The target is a RidA family protein from Eubacteriales, and the sequence used here may be only one domain of it. Proteins of this family are best known for clearing reactive enamine and imine intermediates. The binder is a 90-residue minibinder made of helices.

Target sequence: MKTVVTESSKKRNAPYSPGVIHNGILYVSGQLALVPETGCVPEGGIHAHAAQALRNLDEVLCAAGVPRECVLQCRIYTPDVAYWDAINEEYVKYFGEHRPARVVVPSGPLHYGSLVEIEALAAVPGSGDGER

Starting binder sequence: GVLNPKEQELKNAAVALIKAAIKKDQKKLLSLIKKYRKKYSDDENQLIREFVGKYGYAVGEEFGVSKDEVFELRQHVLYERYMVIKADNQ

Computed backbone of the complex, before any changes:
């Protein structure tokens, strides 16, 4: 079992890892819309929050050496279903033609005033038969 | 922390991938990916990929490349390697 650390996670003393790798699967902790440099959510409402949460997901993927195309599943939490279409727009910009398994869960208020939180599972590629 | 000599070698390999992507030199990028796949173990190649993520922004800053461009080029490097592996296995 291997923990994944990001530059922003090194600045926080949180009781969880940004990601954990076990048996070729990367487990990505829920990513809020916090801007790493400020520790606050961005201005610009749901589109800015969704884009930032996806960037924070990308930081964990890149720290683990995992391309976005290896994401298997996303779980997306939002306090208001009215945000669905905006979340979808930013999600499509990030994933392009890749289509992970997905759920969008209406939640209560998210920490720090974030309008979205994204957790994910990804395959860690290149560990095996084709590497030689 | 401080990198040991092998880790420094793998960091240099990752930096070469990032530079090839910055220069949009697709042939160089694929050549390096294929070379490293033969040269390095699975664990060493995993660390090279992690170093692409870790050092991409620093290399981008050195070359005057925006953070938005680095955001995409790191994923481009990881994607191209994934496609090489996928093609060989399928």
């Amino acid at each position: 079992m291997k923990t994944v650390v990001t530059e922003s996670s090194k600045k926080r003393n949180a009781p969880y890892s940004p990601g954990v790798i076990h048996n070729g699967i990367l487990y990505v902790s829920g990513q809020l819309a916090l801007v790493p440099e400020t520790g606050c959510v961005p201005e610009g409402g749901i589109h800015a929050h969704a884009a930032q949460a996806l960037r924070n997901l990308d930081e964990v993927l890149c720290a683990a050496g995992v391309p976005r195309e290896c994401v298997l599943q996303c779980r997306i939490y939002t306090p208001d279903v009215a945000y669905w279409d905006a979340i979808n727009e930013e999600y499509v910009k990030y994933f392009g033609e890749h289509r992970p398994a997905r759920v969008v869960v209406p939640s209560g208020p998210l920490h720090y005033g974030s309008l979205v939180e994204i957790e994910a599972l990804a395959a860690v590629p290149g560990s095996g038969d084709g590497e030689r | 922390g401080v990198l040991n000599p092998k880790e420094q070698e793998l960091k240099n390999a990752a930096v070469a991938l990032i530079k090839a992507a910055i220069k949009k030199d697709q042939k160089k990028l694929l050549s390096l990916i294929k070379k490293y796949r033969k040269k390095y173990s699975d664990d060493e190649n995993q660390l090279i990929r992690e170093f692409v993520g870790k050092y991409g922004y620093a290399v981008g800053e050195e070359f005057g490349v925006s953070k938005d461009e680095v955001f995409e080029l790191r994923q481009h490097v990881l994607y191209e390697r994934y496609m090489v592996i996928k093609a060989d296995n399928q």

The site on the target is built around the helix running through R55, D58, E59, C62 and A64. Beside it lie the loop G65, V66 and P67, the start of the next helix at R68, E69 and C70, and a second loop at V124, P125 and G126. K2 and E37 sit at the edges. The surface is therefore mixed: acids and bases side by side, with small and nonpolar patches between them. The binder meets it with helices 3 and 4. What is called binding below is a computed prediction, and so is every structure; nothing here has been measured.

The template is the best design so far, at this point the starting binder. Each mutant is compared with it, and replaces it only if predicted to bind better.

Does I85N hurt the binder's predicted binding? No, predicted binding is essentially unchanged. Binder I85, on helix 4, only grazes target G130 and E131, and N85 only grazes G126. The salt bridge from binder K67 to target E37 also disappears from the model. A side chain with so little contact probably has little to lose when it turns polar. The template stays as it is.

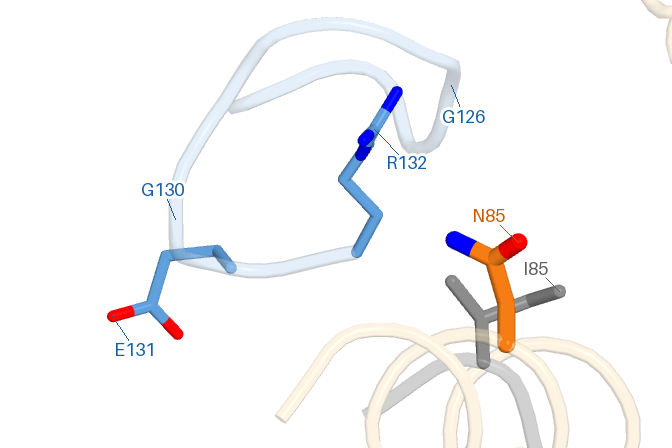
Close-up of I85N, with the old side chain gray, the new one orange, and target residues G126, G130, E131 and R132 blue. These views use one predicted model apiece and draw its polar contacts as dashes; the description keeps to bonds found in a majority of the models.

Say what D42L does to the modelled interaction with the target. Nothing notable; the interaction is predicted to hold. Binder D42, on helix 3, lies against target E131, an acid beside an acid. L42 packs on target R132 instead, and binder R81 gains an H-bond to the backbone of R132. Losing a like-charge neighbor might be expected to help, but any benefit seems too small to show. D42 remains in the template.

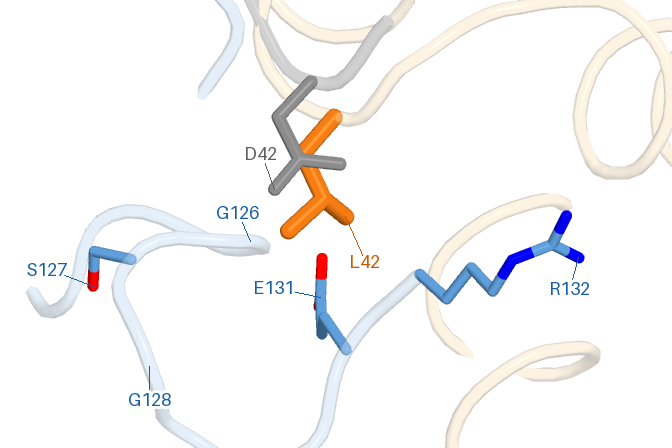
Close-up of D42L, with target residues G126, S127, G128, E131 and R132 drawn.

What does the double mutation R49E + F71D do to the predicted strength of the complex? It weakens it greatly. In the template, binder R49 on helix 3 packs on target G65 and H-bonds to the backbone of P125, while F71 on helix 4 packs on R55, D58 and Y94. The model finds no dependable placement for the mutant, so its new contacts can't be read. Both mutations bring in an acid, and D71 would sit near target D58, where repulsion is likely. The two were made together, so the loss can't be assigned to either. Neither is kept.

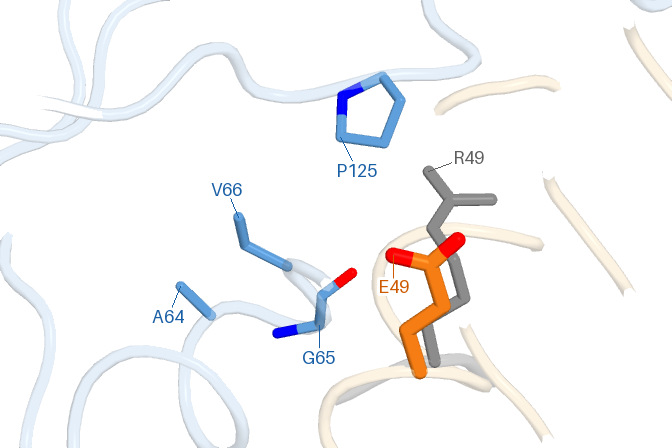
Close-up of R49E, the variant laid onto the earlier design's pose, with target residues A64, G65, V66 and P125 drawn.

I'd be very thankful if you could tell me whether the F71E + R74H variant is predicted to lose or gain affinity relative to the template. It loses affinity, by a large margin. Binder F71 packs on target R55, D58 and Y94; its helix 4 neighbor R74 forms salt bridges with D58 and E59 and packs on C62. Again the mutant has no trustworthy pose. Adding an acid and removing a strong base beside two target acids plausibly makes the charges clash, though the pair doesn't show which mutation costs more. The template is unchanged.

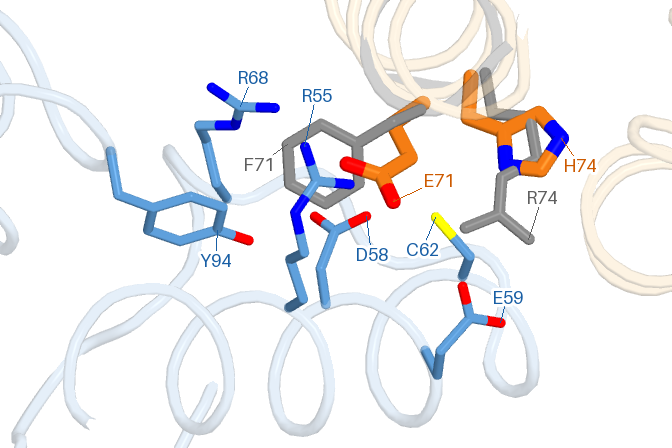
Close-up of F71E + R74H, the variant laid onto the earlier design's pose, with target residues R55, D58, E59, C62, R68 and Y94 drawn.

Would the D42Y variant be predicted to bind the target less well than the template? No, about as well. Binder D42 gives up its place against target E131, and Y42 packs on G126, S127 and R132. In the same model, binder R49 loses its H-bond to the backbone of P125. The larger aromatic side chain finds more surface, but that may simply offset what R49 loses. D42 stays.

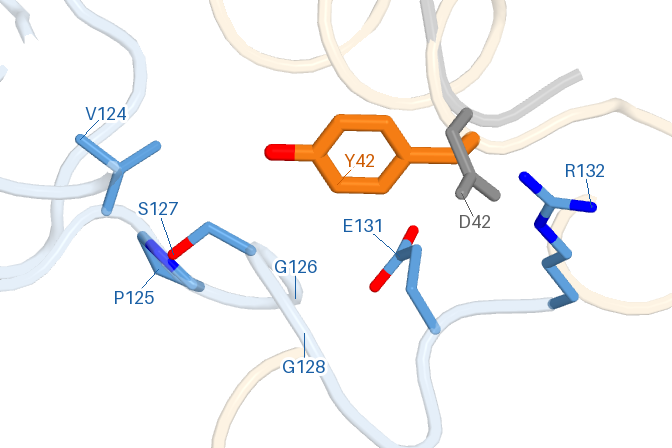
Close-up of D42Y, with target residues V124, P125, G126, S127, G128, E131 and R132 drawn.

Does F71L hurt the binder's predicted binding? No, it is essentially unchanged. Binder L71 still packs on target R55 and D58, but no longer on Y94, and the salt bridge from binder D68 to target R55 is lost. Leucine is nonpolar like phenylalanine, which probably lets it keep enough of the packing even without the ring. The template keeps F71.

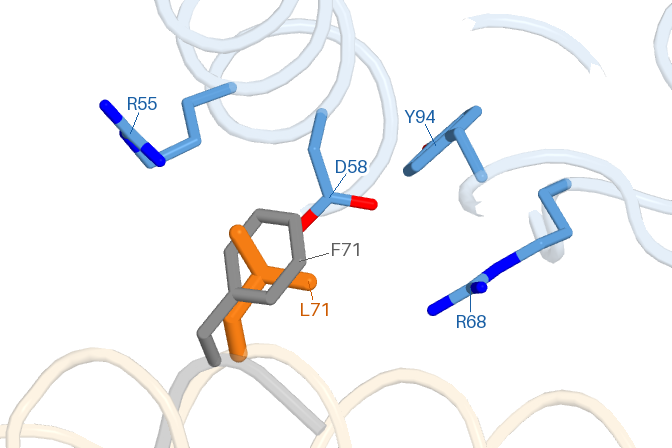
Close-up of F71L, with target residues R55, D58, R68 and Y94 drawn.

Say what E50Y + K54Y does to the modelled interaction with the target. It loosens it severely. Both residues are on helix 3: binder E50 makes a salt bridge with target K2 and packs on A64, while K54 sits near K10, a base beside a base. The mutant gives no reliable pose to compare. Tyrosine carries no charge to pair with K2, which may be part of the cost, but the two mutations can't be separated here. Both are dropped.

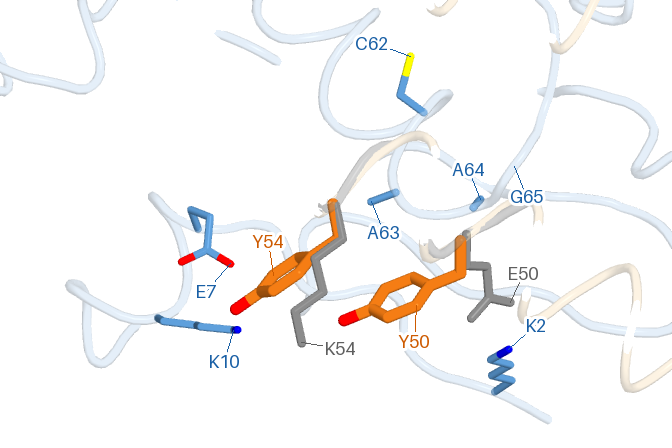
Close-up of E50Y + K54Y, the variant laid onto the earlier design's pose, with target residues K2, E7, K10, C62, A63, A64 and G65 drawn.

What does E72I + Y79R do to the predicted strength of the complex? Nothing notable. On helix 4, binder E72 forms a salt bridge with target R68, and I72 has no lasting contact in its place. Binder Y79 packs on target E69, and R79 does too. An arginine beside an acid is a reasonable charge match and might make up for the lost salt bridge, but the pair can't prove that. The template carries neither mutation.

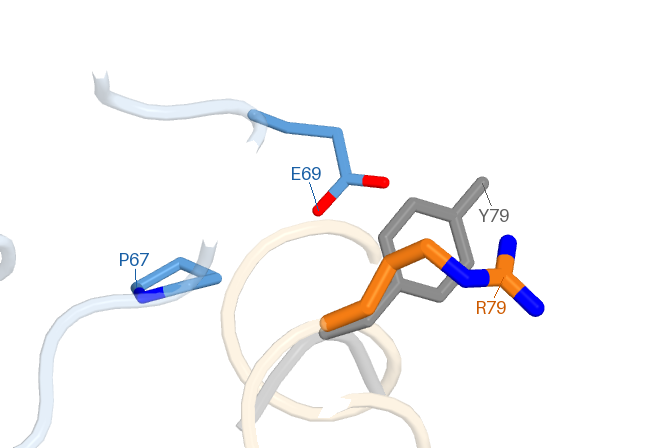
Close-up of Y79R, with target residues P67 and E69 drawn.

I'd be very thankful if you could tell me whether the F71R + M83Q variant is predicted to lose or gain affinity relative to the template. It gains affinity. Binder F71 packs on target R55, D58 and Y94; R71 still packs on R55, despite the like charge, and adds a salt bridge with E59. Position 83, also on helix 4, has no steady target contact before or after. Binder R81 gains an H-bond to the backbone of P125, while R49 loses its own there and D68 loses its salt bridge with R55. The new pairing with E59 is a likely contributor, but M83Q came along with it and its share is unknown. Both mutations are carried forward, so the template now has R71 and Q83.

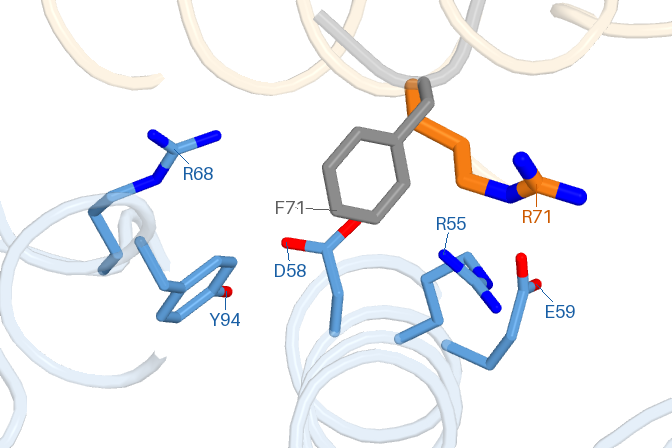
Close-up of F71R, with target residues R55, D58, E59, R68 and Y94 drawn.

Would the Q46L + E50D variant be predicted to bind the target less well than the template? Yes, much less well. On helix 3, binder Q46 H-bonds to the backbone of target A64, and L46 has no steady contact. Binder E50 loses its salt bridge with K2, and D50 just brushes A63. Binder R49 is now near K2, base against base, and both the R81 H-bond to P125 and the packing of Y82 on E69 are gone. Aspartate has the right charge but is shorter, so it may not reach K2. Since Q46L was made alongside, the blame stays shared. The template holds.

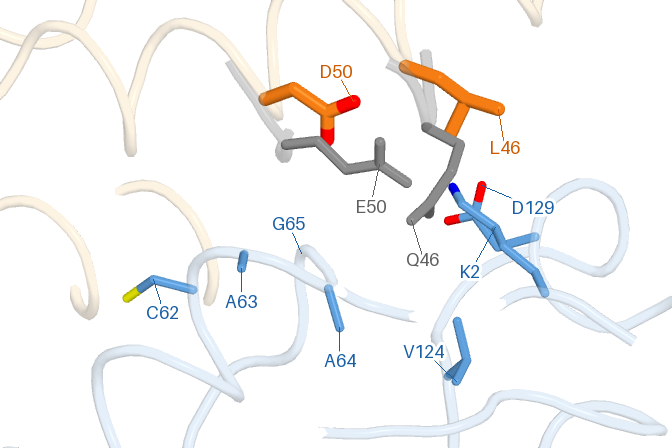
Close-up of Q46L + E50D, with target residues K2, C62, A63, A64, G65, V124 and D129 drawn.

Does R74K + Q75K hurt the binder's predicted binding? Yes, it hurts it badly. Binder R74 forms salt bridges with target D58 and E59 and packs on C62. Q75 H-bonds to D58 and to the backbone of R68, and packs on D58, C62, P67 and R68. The mutant settles into no dependable pose. Position 74 keeps its positive charge, so charge alone doesn't secure this spot; a second lysine beside target R68 may add repulsion. Which mutation matters more is unresolved, and both are left out.

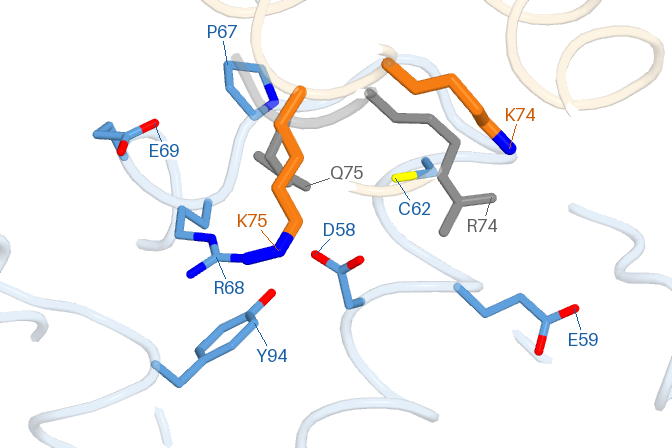
Close-up of R74K + Q75K, with target residues D58, E59, C62, P67, R68, E69 and Y94 drawn.

Say what I85L does to the modelled interaction with the target. Nothing notable; it holds. In the current template, binder I85 only skims target D129, whereas L85 packs on P125. Binder R81 loses its H-bond to the backbone of P125. One nonpolar side chain replaces another, so a small effect is unsurprising. I85 stays in the template.

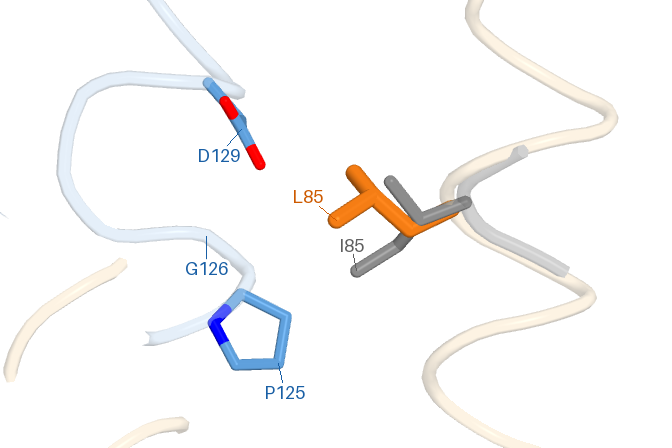
Close-up of I85L, with target residues P125, G126 and D129 drawn.

What does I18L do to the predicted strength of the complex? Nothing notable. Position 18 is on helix 1 and has no steady contact with the target, as isoleucine or as leucine. The only listed change is elsewhere: binder R81 again loses its H-bond to the backbone of P125. Seeing that bond vanish with no change in the prediction suggests it contributes little. I18 is kept.

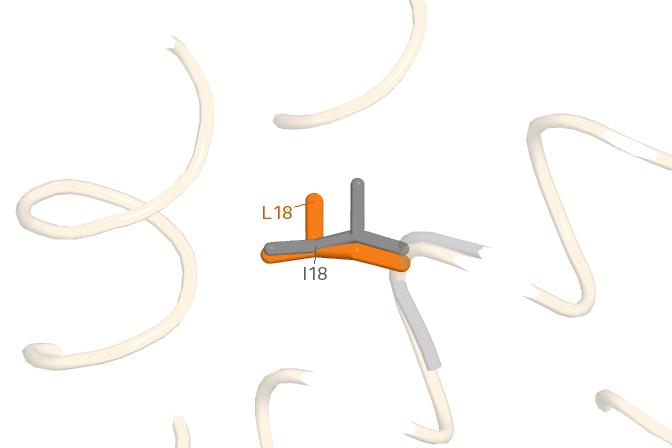
Close-up of I18L, with no target residue close enough to be drawn.

I'd be very thankful if you could tell me whether the E50Y + E72N variant is predicted to lose or gain affinity relative to the template. It loses a great deal. Binder E50 gives up its salt bridge with target K2; Y50 H-bonds to E7 and K10 and packs on A63. N72 swaps a salt bridge with R68 for an H-bond. Binder L78 and I85 even gain packing, on V66 and P125. The new contacts evidently don't compensate, perhaps because both mutations remove an acid that faces a target base. Their separate costs remain unknown, and the template is unchanged.

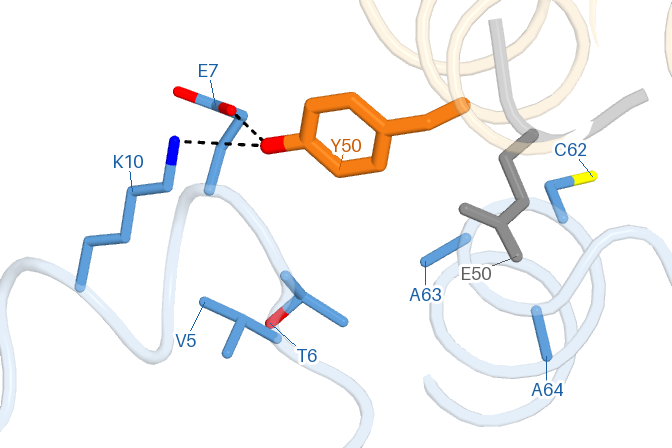
Close-up of E50Y, with target residues V5, T6, E7, K10, C62, A63 and A64 drawn.

Would the R74E variant be predicted to bind the target less well than the template? Yes, far less well. This mutation stands alone, so the loss belongs to it. Binder R74 bridges to target D58 and E59 and packs on C62; E74 merely grazes C62. Binder Y57 also loses its H-bond to E59 and its packing there. Putting an acid in front of two acids most likely replaces attraction with repulsion. R74 stays.

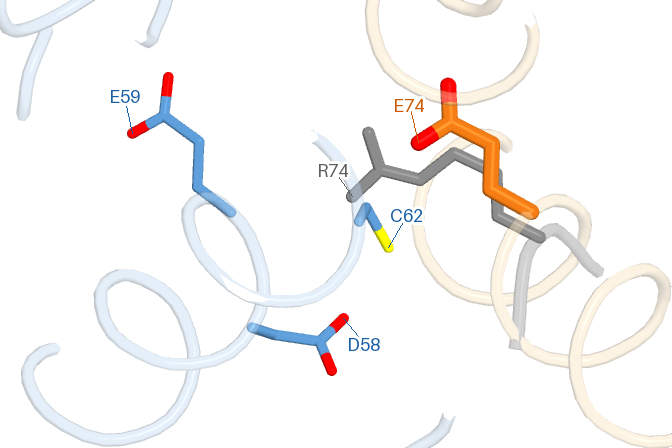
Close-up of R74E, with target residues D58, E59 and C62 drawn.

Does R81M hurt the binder's predicted binding? No, it helps. Binder R81, on helix 4, H-bonds to the backbone of target P125, and M81 has no steady contact. Around it, binder R49 takes up an H-bond to the P125 backbone and I85 now packs on P125, while Y82 loses its packing on E69. These shifts may explain the gain, but the contacts don't settle it. The mutation is carried forward, and the template now has M81 as well as R71 and Q83.

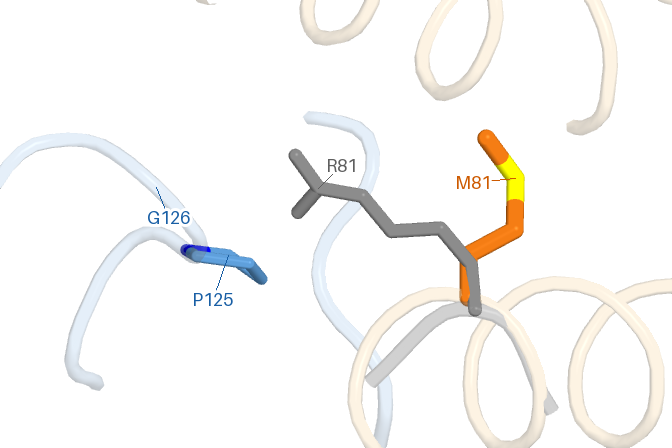
Close-up of R81M, with target residues P125 and G126 drawn.

Say what Q75W + I85S does to the modelled interaction with the target. It loosens it sharply. Binder Q75 loses its H-bonds to target D58 and the R68 backbone, along with its packing on D58, C62 and P67. W75 packs on R68 and E69 and H-bonds to E69. Binder I85 packs on P125 and G126 in this template, and S85 has no steady contact. A bulky aromatic probably can't replace glutamine's polar links here, though I85S may share the cost. Neither is kept.

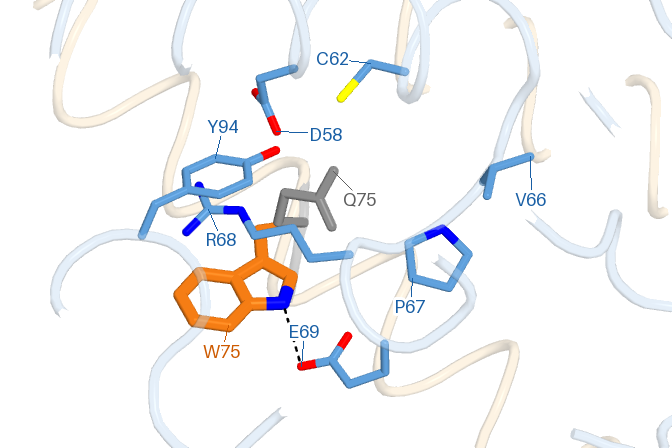
Close-up of Q75W, with target residues D58, C62, V66, P67, R68, E69 and Y94 drawn.

What does R74Y do to the predicted strength of the complex? It weakens it greatly, and again a single mutation is responsible. Y74 H-bonds to target D58 and packs on D58 and C62, but the salt bridges with D58 and E59 are gone. Binder Y57 loses its contacts with E59, and Q75 its packing on C62. Tyrosine has size and polarity but not the positive charge, which is probably what the two acids call for. The template keeps R74.

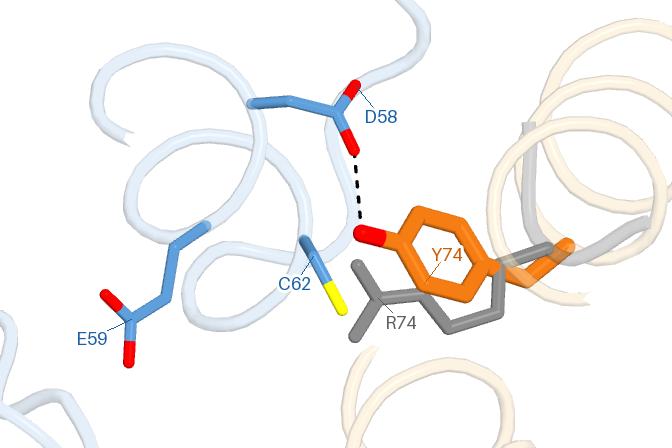
Close-up of R74Y, with target residues D58, E59 and C62 drawn.

I'd be very thankful if you could tell me whether the Q46T variant is predicted to lose or gain affinity relative to the template. Neither gain nor loss. Binder Q46 H-bonds to the backbone of target A64, while the shorter T46 only touches P125 lightly. That H-bond therefore seems dispensable, at least when a small polar residue takes over. Q46 stays.

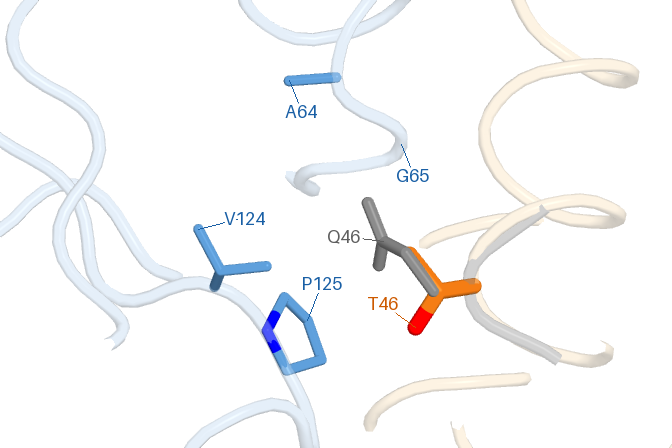
Close-up of Q46T, with target residues A64, G65, V124 and P125 drawn.

The best design overall is thus the template carrying F71R, M83Q and R81M, predicted to bind far better than the starting binder.

Final binder sequence: GVLNPKEQELKNAAVALIKAAIKKDQKKLLSLIKKYRKKYSDDENQLIREFVGKYGYAVGEEFGVSKDEVRELRQHVLYEMYQVIKADNQ

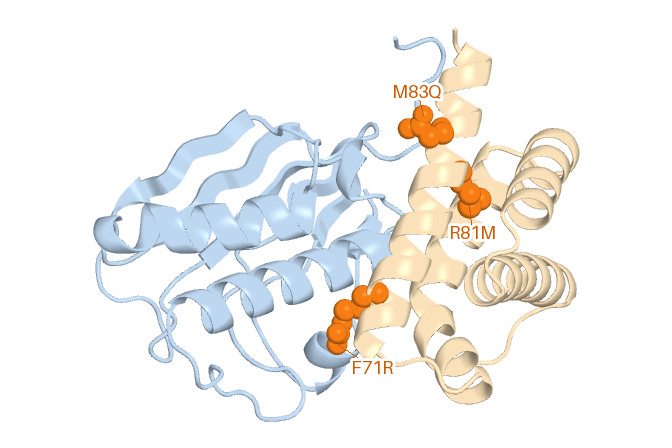
The whole final complex, with the target pale blue, the binder pale orange, and the side chains that differ from the start shown as orange spheres.

What does this target want from a binder? Above all, the predictions favor an arginine at binder position 74, facing target D58 and E59. Glutamate and tyrosine each fail there on their own, and lysine and histidine fail in company with other mutations. Next to it, Q75 looks well suited to D58 and R68: both mutants that replace it are predicted to be far worse, though neither tests it alone. On helix 3, a glutamate at position 50 pairs with target K2, and every mutant that loses it fares far worse, always with a second mutation present.

Position 71 is more tolerant. Leucine serves as well as phenylalanine, and arginine, which can reach E59, appears in a better design, with M83Q alongside. Acids there appear only in failing pairs, so they are best avoided. Position 81 is predicted to do better as methionine than as arginine, for reasons the contacts leave open.

The edges are forgiving. Positions 42 and 46 accept the single changes tried, and position 85 accepts asparagine or leucine, though the final model packs isoleucine there against P125 and G126. Binder Y57, L78 and Y82 also touch the target in that model, but no mutation tests them. In short, the predictions favor matching the target's charges first, bases toward D58 and E59 and an acid toward K2, and keeping new acids away from D58 and E59.